Q: A methionine sits in a target loop, just ahead of a short helix. What protein is this, and what faces it?

A: The target is a tail collar domain from Rivihabitans pingtungensis, and the binder is an antibody Fv. Every structure and binding outcome here is computed, not measured.

Q: Take these sequences.

Target: MEAFIGTIMPWAGNYVPQGWLACDGATYSFMQQSQFQALYAVIGNTYGGSSAAQTFAVPDLRGRVPMGAGNALRPGTVTTLSVGAGTTQLPALAVNYIICYNGLFPMRDD

Starting binder: VH: EVKLVESGEGLVKPGGSLKLSCAASGFNIKYYSMSWVRQTPEKRLDWVAYIFLFSTYKYYADTVKGRFTISRDNARNTLYLQMSSLKSEDTAMYYCTRSKFIGSQIILDVWGTGTTVTVSS VL: DIVMTQSQKFMSTSVGDRVSVTCKASQNIDNDIAWYQQKSGQSPKVVIYSASKRYSGVPDRFTGSGSGTDFTLTISNVQSEDLAEYFCHQQFSPPSTFGGGTKLEIK

This is the structural model for those sequences.
């Protein structure tokens, strides 16, 4: 089963699969790298780049926890979370995150 | 039904201007990249201009750059091509087209009926 | 710019025959090629995309093949309604470009 373009998922493999990009904040040209036009159509400039420069960026999830967006925190917002008092540390395990650029195009209502 | 219908045909002299319209029905043009493609009297297809789906980003063939302007009115569901400084080599049947993503690739899945532009003395 | 070359401008065939239309790209375009059919007096319509995939509603007698630079549209068991001009088209790298067209005729 193919994923929808724009799907983000954790990935434990040693290399990024064909059709996916690492969520490392990289900027891509949607005109010079035409294979990324569909991804740009789905995520726009939410995570960076500019249409004037023909670019967009993928999310940068390195060292970050993805969280649900809403009215208080819009998609693409980078923030810090306070947990516990002072020096509290949470155990974590780093995994890579990847985003789909070649898969099913998510249709919009007309 | 999904449909594109061009209008604005004309006979103009070199150096003249003409504005083409493309009315879309059965879908919302703001969610699609749109193009103008022309077919010369020799039946050669030339891509003319492209407008991207979420922005005002526009890209033109070198042969028309600076002379043609693509635009859209999302409220009227209409694509436009403003042509100026027309030359005899601009004589063609002009089609508006809709781009569809299949995976990461693009096809021109809907073509209009075409409208004729003739540039001659 | 990527130049798309269809070396044969005209091809003669008979109903029931098998015909192949070729297209050569001036550089690698992977499989990012589509084929368009244009019947006399009509606008073009896509028949093959991604080099080998049939668009919805296209008969099984249309097949596409090739990758990289050399591509072929094959029509088996040619029917009278297949008489048209055929164009290849790349959108691998801007500007998007068409081949010069191949007109299929009945002899």
């Amino acid at each position: 089963m193919e994923a929808f373009i724009g799907t983000i998922m954790p990935w434990a493999g040693n290399y990024v699969p064909q059709g996916w990009l690492a969520c490392d904040g990289a900027t891509y040209s949607f005109m010079q790298q035409s294979q990324f036009q569909a991804l740009y159509a789905v995520i726009g400039n939410t995570y960076g780049g500019s249409s004037a420069a023909q670019t967009f960026a993928v999310p940068d999830l390195r060292g970050r926890v993805p969280m649900g967006a809403g009215n208080a925190l819009r998609p693409g917002t980078v923030t810090t979370l306070s947990v516990g008092a002072g020096t509290t540390q949470l155990p974590a395990l780093a995994v890579n995150y990847i985003i789909c650029y070649n898969g099913l195009f998510p249709m919009r209502d007309d | 039904e999904v449909k594109l219908v061009e209008s604005g045909e004309g006979l103009v002299k070199p150096g003249g201007s003409l504005k083409l319209s493309c009315a879309a029905s059965g879908f919302n043009i703001k969610y699609y990249s749109m193009s103008w493609v022309r077919q010369t009297p020799e039946k050669r297809l030339d891509w003319v201009a492209y407008i991207f789906l979420f922005s005002t980003y526009k890209y033109y063939a070198d042969t028309v750059k600076g002379r043609f302007t693509i635009s859209r009115d999302n409220a009227r569901n209409t694509l436009y091509l403003q042509m100026s400084s027309l030359k005899s080599e601009d004589t063609a049947m002009y089609y508006c087209t809709r781009s569809k993503f299949i995976g990461s690739q693009i096809i021109l899945d809907v073509w209009g009926t075409g409208t004729t532009v003739t540039v001659s003395s | 710019d990527i130049v798309m070359t269809q070396s044969q401008k005209f091809m003669s065939t008979s109903v029931g025959d098998r015909v192949s239309v070729t297209c050569k790209a001036s550089q690698n375009i992977d499989n990012d090629i589509a084929w368009y059919q244009q019947k006399s007096g009509q606008s073009p319509k896509v028949v093959i995309y991604s080099a080998s995939k049939r668009y919805s509603g296209v008969p099984d007698r249309f097949t596409g093949s090739g990758s990289g630079t050399d591509f072929t549209l094959t029509i088996s068991n040619v029917q009278s309604e297949d008489l048209a001009e055929y164009f290849c088209h790349q959108q691998f790298s801007p500007p998007s470009t068409f081949g010069g067209g191949t007109k299929l005729e009945i002899k």

How are residues labelled?

A: Numbering is sequential along each chain. Binder residues carry HC (heavy chain) or LC (light chain); all others, like that methionine, Met31, are the target's. Each design modifies the incumbent, the best so far, and is compared with it.

Q: What do HC Tyr57 to Val, HC Ser104 to Val and LC Ser96 to Phe do?

A: HC Tyr57 contacts Phe30 and Met31 and hydrogen-bonds to Gln54, HC Ser104 meets Gln35 and Asn102, and LC Ser96 has no stable contact. Predicted affinity increases, making this the incumbent. HC Val57 keeps Phe30, HC Val104 keeps Asn102, LC Phe96 grazes Gln37, and HC Lys100 reaches Met107. Added nonpolar surface may outweigh the lost hydrogen bonds.

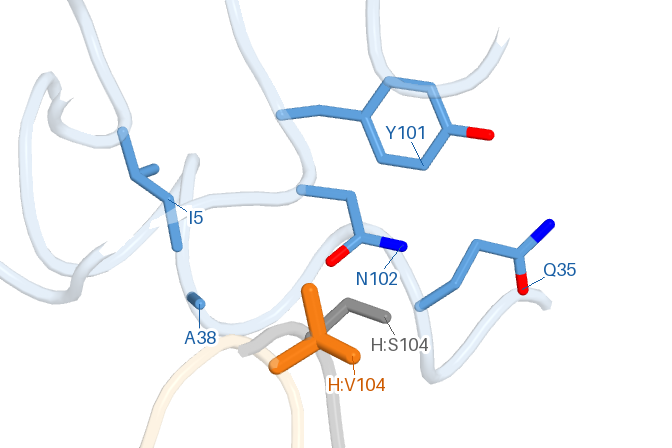
HC Ser104 to Val near Gln35 and Asn102, with the old side chain gray, the new orange and target residues blue. These views use one predicted model apiece and draw its polar contacts as dashes; only those that persist from model to model count as bonds in the text.

Q: And HC Leu53 to Gln with HC Tyr59 to Met?

A: HC Leu53 rests on Ala41, and HC Tyr59 on Met31. Computed binding goes down. Both contacts persist and HC Thr56 gains a hydrogen bond to Ser51, so the cause is unclear; polar glutamine may suit Ala41's methyl group less well.

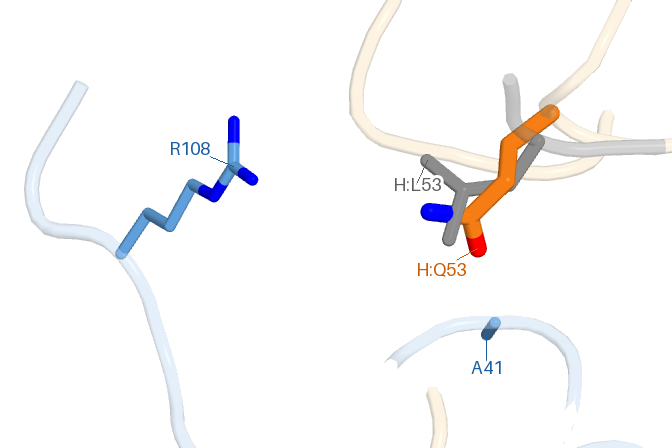
HC Leu53 to Gln, with Ala41 and Arg108.

Q: How about LC Gln91 to Tyr and LC Pro94 to Gly?

A: LC Gln91's backbone hydrogen-bonds to Ser34, and LC Pro94 lies against Met31. The pair is predicted to boost binding greatly and is carried forward. LC Tyr91 keeps its bond, while LC Gly94 bonds to Met31's backbone and to Gln32, and LC Phe92 to Ser34's backbone. Unlike proline, glycine has an amide hydrogen and great conformational freedom, which plausibly lets the loops pair.

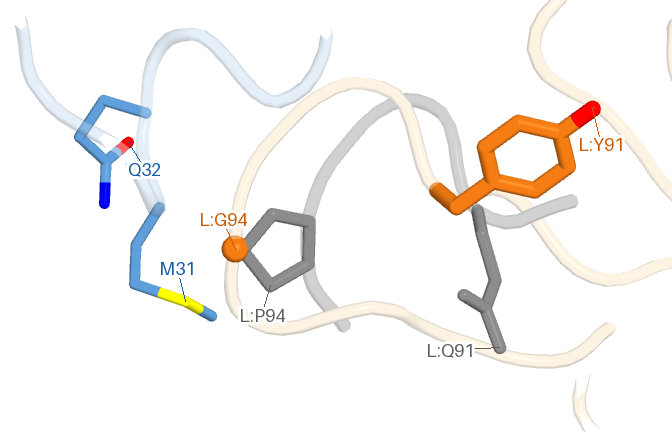
LC Pro94 to Gly and LC Gln91 to Tyr, with Met31 and Gln32.

Q: What about HC Tyr32 to Gln and LC Asp32 to Glu?

A: HC Tyr32 brushes Met107 and Asp110, and LC Asp32 brushes Ser34. This design is inferior by the score. HC Gln32 loses touch and LC Glu32 only grazes Gln35, marginal changes that explain little.

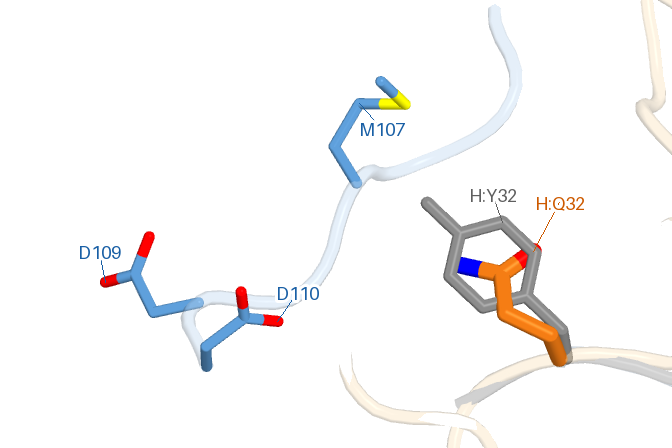
HC Tyr32 to Gln, with Met107, Asp109 and Asp110.

Q: HC Tyr31 to Gly, HC Tyr50 to Leu and HC Phe101 to Gly?

A: HC Tyr31 contacts Arg108 and Asp109, HC Tyr50 has no steady partner, and HC Phe101 nestles among Gln37, Ala38, Ala41 and Phe105. Predicted affinity decreases sharply. No reliable pose emerges; stripping the ring from that largely nonpolar patch is a likely contributor.

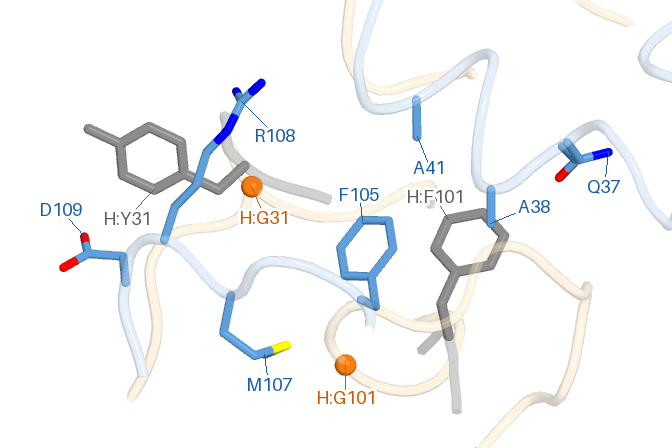
HC Phe101 to Gly and HC Tyr31 to Gly, overlaid on the earlier pose, with Ala38, Phe105 and Arg108.

Q: What follows from LC Tyr91 to Val and LC Gly94 to Leu?

A: Their backbones bond to Ser34 and to Met31 and Gln32, respectively. The mutations are predicted to impair binding severely. LC Leu94 rests on Met31, but those bonds vanish, as does LC Phe92's bond to Ser34's backbone. Nonpolar contact apparently cannot replace the pairing.

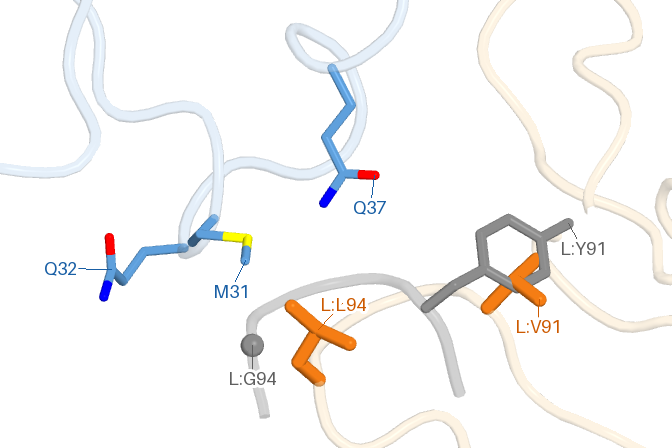
LC Gly94 to Leu and LC Tyr91 to Val, with Met31, Gln32 and Gln37.

Q: And HC Asn28 to Arg, HC Ile106 to Ala and LC Phe92 to His?

A: HC Asn28 has no regular partner, HC Ile106 leans on Gln37, and LC Phe92 bonds through its backbone to Ser34. Computed binding goes down steeply. HC Arg28 finds no partner and LC His92 keeps the bonds, but HC Ala106 scarcely reaches Gln37, so lost packing may contribute.

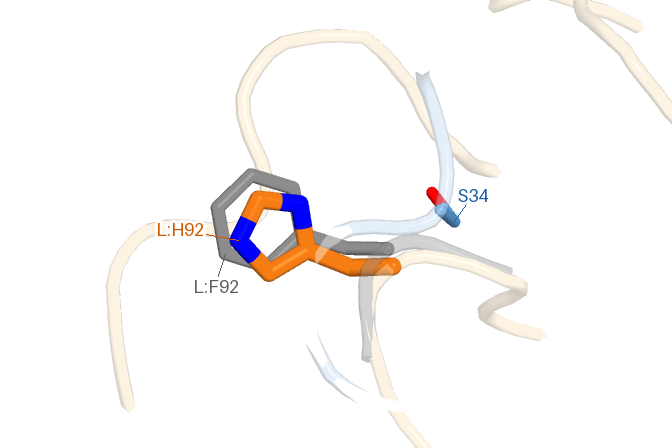
LC Phe92 to His, with Ser34.

Q: How do HC Gly103 to Pro and LC Gly94 to Glu fare?

A: HC Gly103 skims Ile5, Ala38, Gly103 and Phe105, while LC Gly94 bonds to Met31 and Gln32. The design is far inferior by the score. Its placement is uncertain; either loop may need glycine's small size or flexibility.

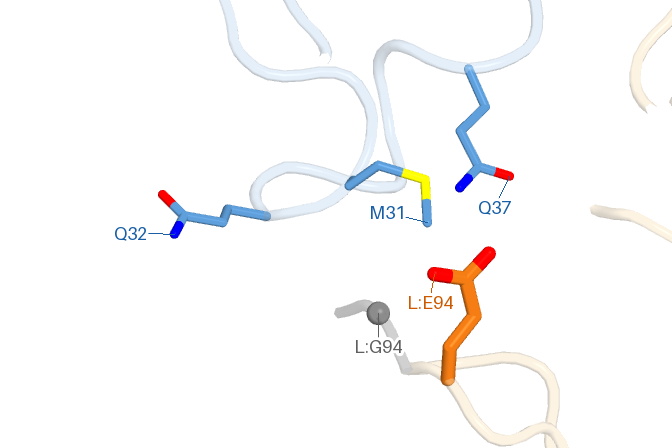
LC Gly94 to Glu, with Met31, Gln32 and Gln37.

Q: HC Asn28 to His, LC Tyr91 to Phe and LC Phe96 to Ile?

A: HC Asn28 lacks stable contacts, LC Tyr91 bonds to Ser34, and LC Phe96 now lies against Met31 and Ser34. Predicted affinity decreases markedly. HC His28 grazes Asp109, and LC Phe91 keeps its bond and adds Met31. However, LC Ile96 loses contact and LC Gly94 releases Gln32, suggesting that the larger ring supports this loop.

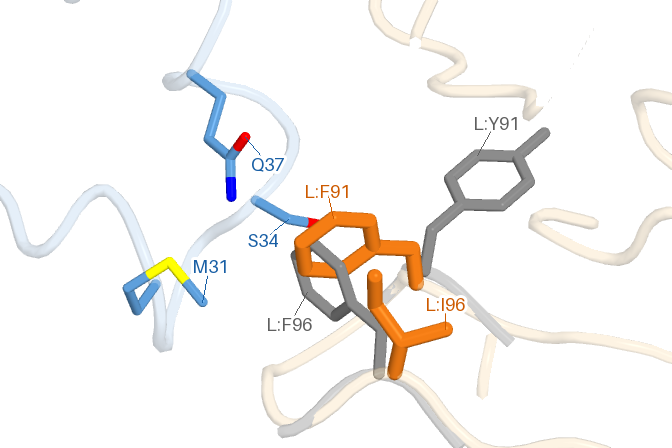
LC Tyr91 to Phe and LC Phe96 to Ile, with Met31, Ser34 and Gln37.

Q: What about HC Tyr50 to Ser and LC Gly94 to Ile?

A: HC Tyr50 makes no lasting contact, and LC Gly94 bonds to Met31 and Gln32. The pair is predicted to diminish binding. HC Ser50 stays out of contact. LC Ile94 retains the Met31 bond, but both it and LC Ser93 lose their bonds to Gln32, perhaps because bulk shifts the loop.

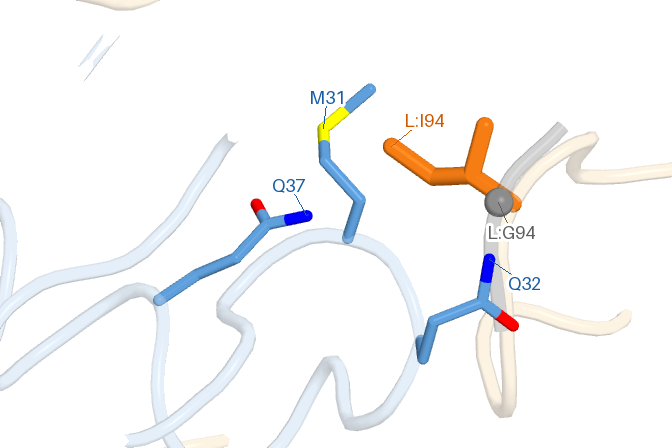
LC Gly94 to Ile, with Met31, Gln32 and Gln37.

Q: And HC Phe52 to Gly, HC Phe101 to Tyr and HC Gly103 to Leu?

A: HC Phe52 covers Phe30, Met31, Gln37 and Tyr40, while HC Phe101 and HC Gly103 flank Ala38 and Phe105. Computed binding goes down drastically. No dependable pose results; removing one ring while crowding the neighbouring patch could explain this.

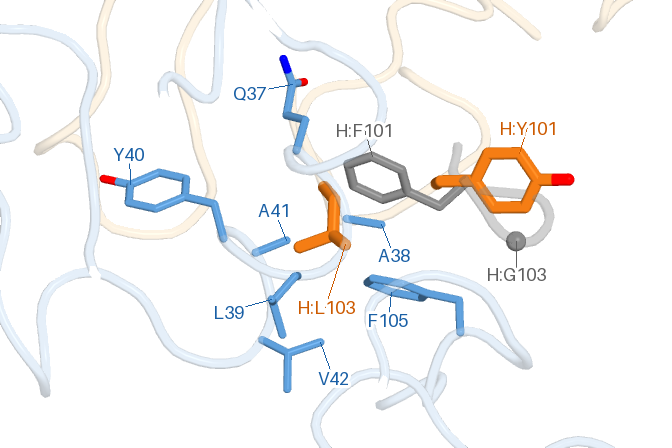
HC Phe101 to Tyr and HC Gly103 to Leu, overlaid on the earlier pose, with Ala38, Ala41 and Phe105.

Q: What do HC Asn28 to Ile, LC Tyr91 to Arg and LC Ser93 to His do?

A: HC Asn28 has no steady partner, LC Tyr91 bonds to Ser34, and LC Ser93 to Gln32. The mutations are predicted to impair binding greatly. Those bonds survive and HC Ile28 reaches Asp110, yet LC Gly94 loses Gln32, HC Val104 loses Tyr101, and HC Ile106 loses Gln37. The new side chains may displace neighbouring loops.

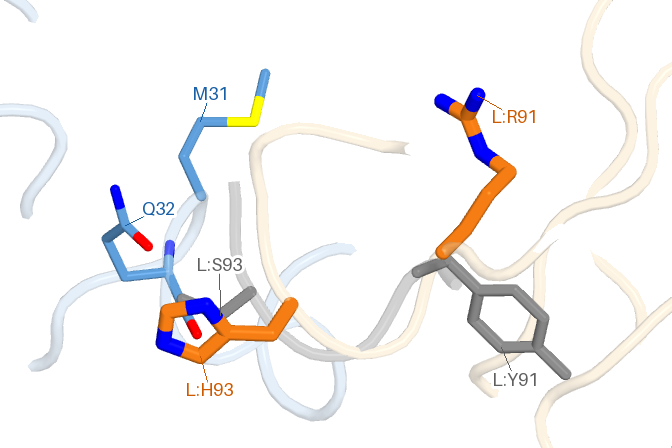
LC Ser93 to His and LC Tyr91 to Arg, with Met31 and Gln32.

Q: HC Phe52 to Met and HC Leu53 to Pro?

A: HC Phe52 spans Phe30, Met31, Gln37 and Tyr40, and HC Leu53 touches Ala41. Predicted affinity decreases. HC Met52 reaches only Tyr40 and Ala41, HC Pro53 loses contact, and HC Phe54 leaves Tyr40 and Gly44. The loop probably covers the helix less snugly.

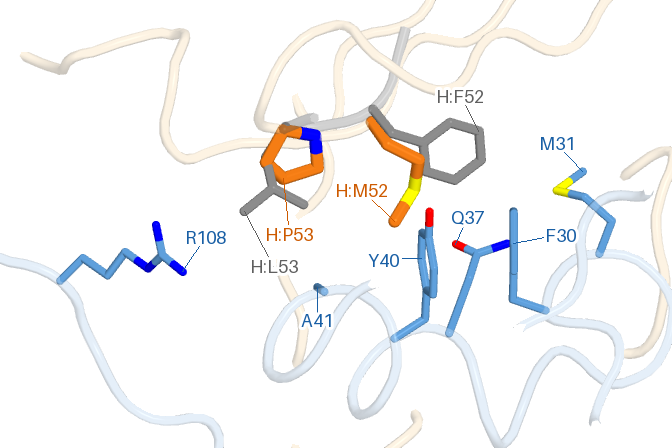
HC Phe52 to Met and HC Leu53 to Pro, with Phe30, Tyr40 and Ala41.

Q: How about HC Tyr31 to Asn and LC Asp32 to Phe?

A: HC Tyr31 lies against Arg108 and Asp109, and LC Asp32 grazes Ser34. This design is superior by the score and becomes the incumbent. HC Asn31 hydrogen-bonds to Arg108, LC Phe32 packs against Gln35, and HC Asn28 reaches Asp110. An amide suits arginine's hydrogen-bond donors and a ring offers broader contact, so either mutation could help.

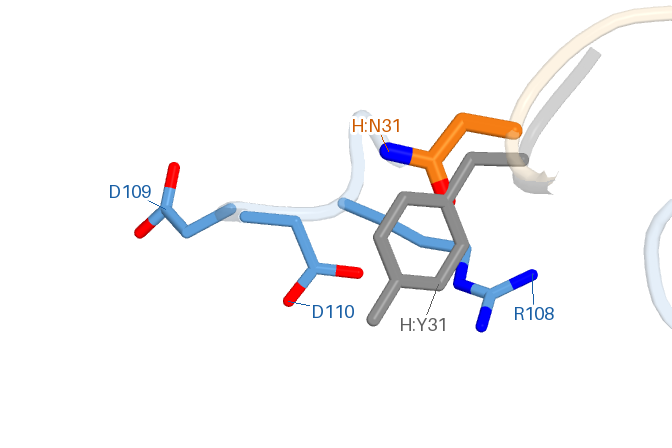
HC Tyr31 to Asn, with Arg108, Asp109 and Asp110.

Q: And HC Asn31 to Lys with HC Phe52 to Trp?

A: HC Asn31 bonds to Arg108, and HC Phe52 contacts Phe30, Gln37 and Tyr40. The pair is predicted to diminish binding substantially. HC Lys31 abandons Arg108 for Asp109 and Asp110, HC Trp52 adds Met31, and LC Phe96 loses Ser34. Charge repulsion from Arg108 or crowding by tryptophan may be responsible.

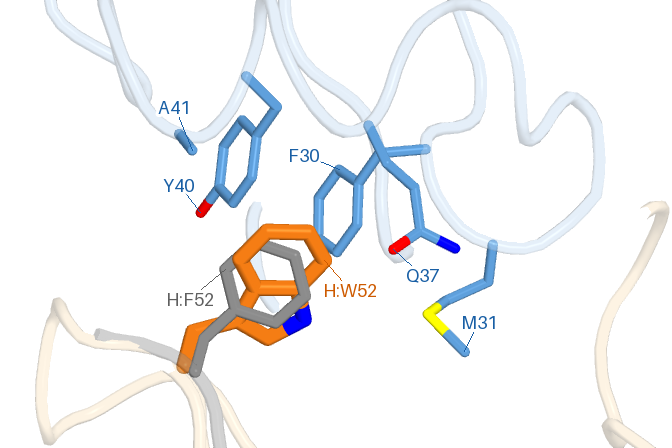
HC Phe52 to Trp, with Phe30, Met31, Gln37 and Tyr40.

Q: Which design is best overall?

A: The incumbent carrying HC Asn31, HC Val57, HC Val104, LC Phe32, LC Tyr91, LC Gly94 and LC Phe96. Its modelled interface is confident, and it is predicted to improve binding greatly over the start.

Final binder: VH: EVKLVESGEGLVKPGGSLKLSCAASGFNIKNYSMSWVRQTPEKRLDWVAYIFLFSTVKYYADTVKGRFTISRDNARNTLYLQMSSLKSEDTAMYYCTRSKFIGVQIILDVWGTGTTVTVSS VL: DIVMTQSQKFMSTSVGDRVSVTCKASQNIDNFIAWYQQKSGQSPKVVIYSASKRYSGVPDRFTGSGSGTDFTLTISNVQSEDLAEYFCHQYFSGPFTFGGGTKLEIK

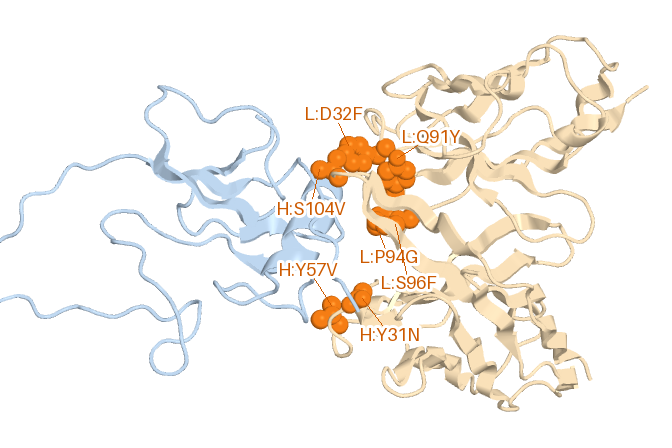
The final complex, target pale blue and binder pale orange, with side chains that differ from the start as orange spheres.

Q: What does this target want from a binder?

A: The predictions favor backbone pairing with Met31, Gln32 and Ser34, supplied by LC Tyr91 through LC Gly94, with the LC Phe96 ring alongside. Around the helix, they favor nonpolar packing: HC Phe52 on Phe30 and Tyr40, HC Leu53 on Ala41, HC Phe101 on Ala38 and Phe105, and HC Ile106 on Gln37. At the edges, they favor the neutral amide of HC Asn31 beside Arg108 and the LC Phe32 ring on Gln35.

They disfavor replacing LC Gly94 or HC Gly103, resizing HC Phe52, and removing the ring of HC Phe101 or LC Phe96. Because the mutations come in groups, each single-position preference remains an inference.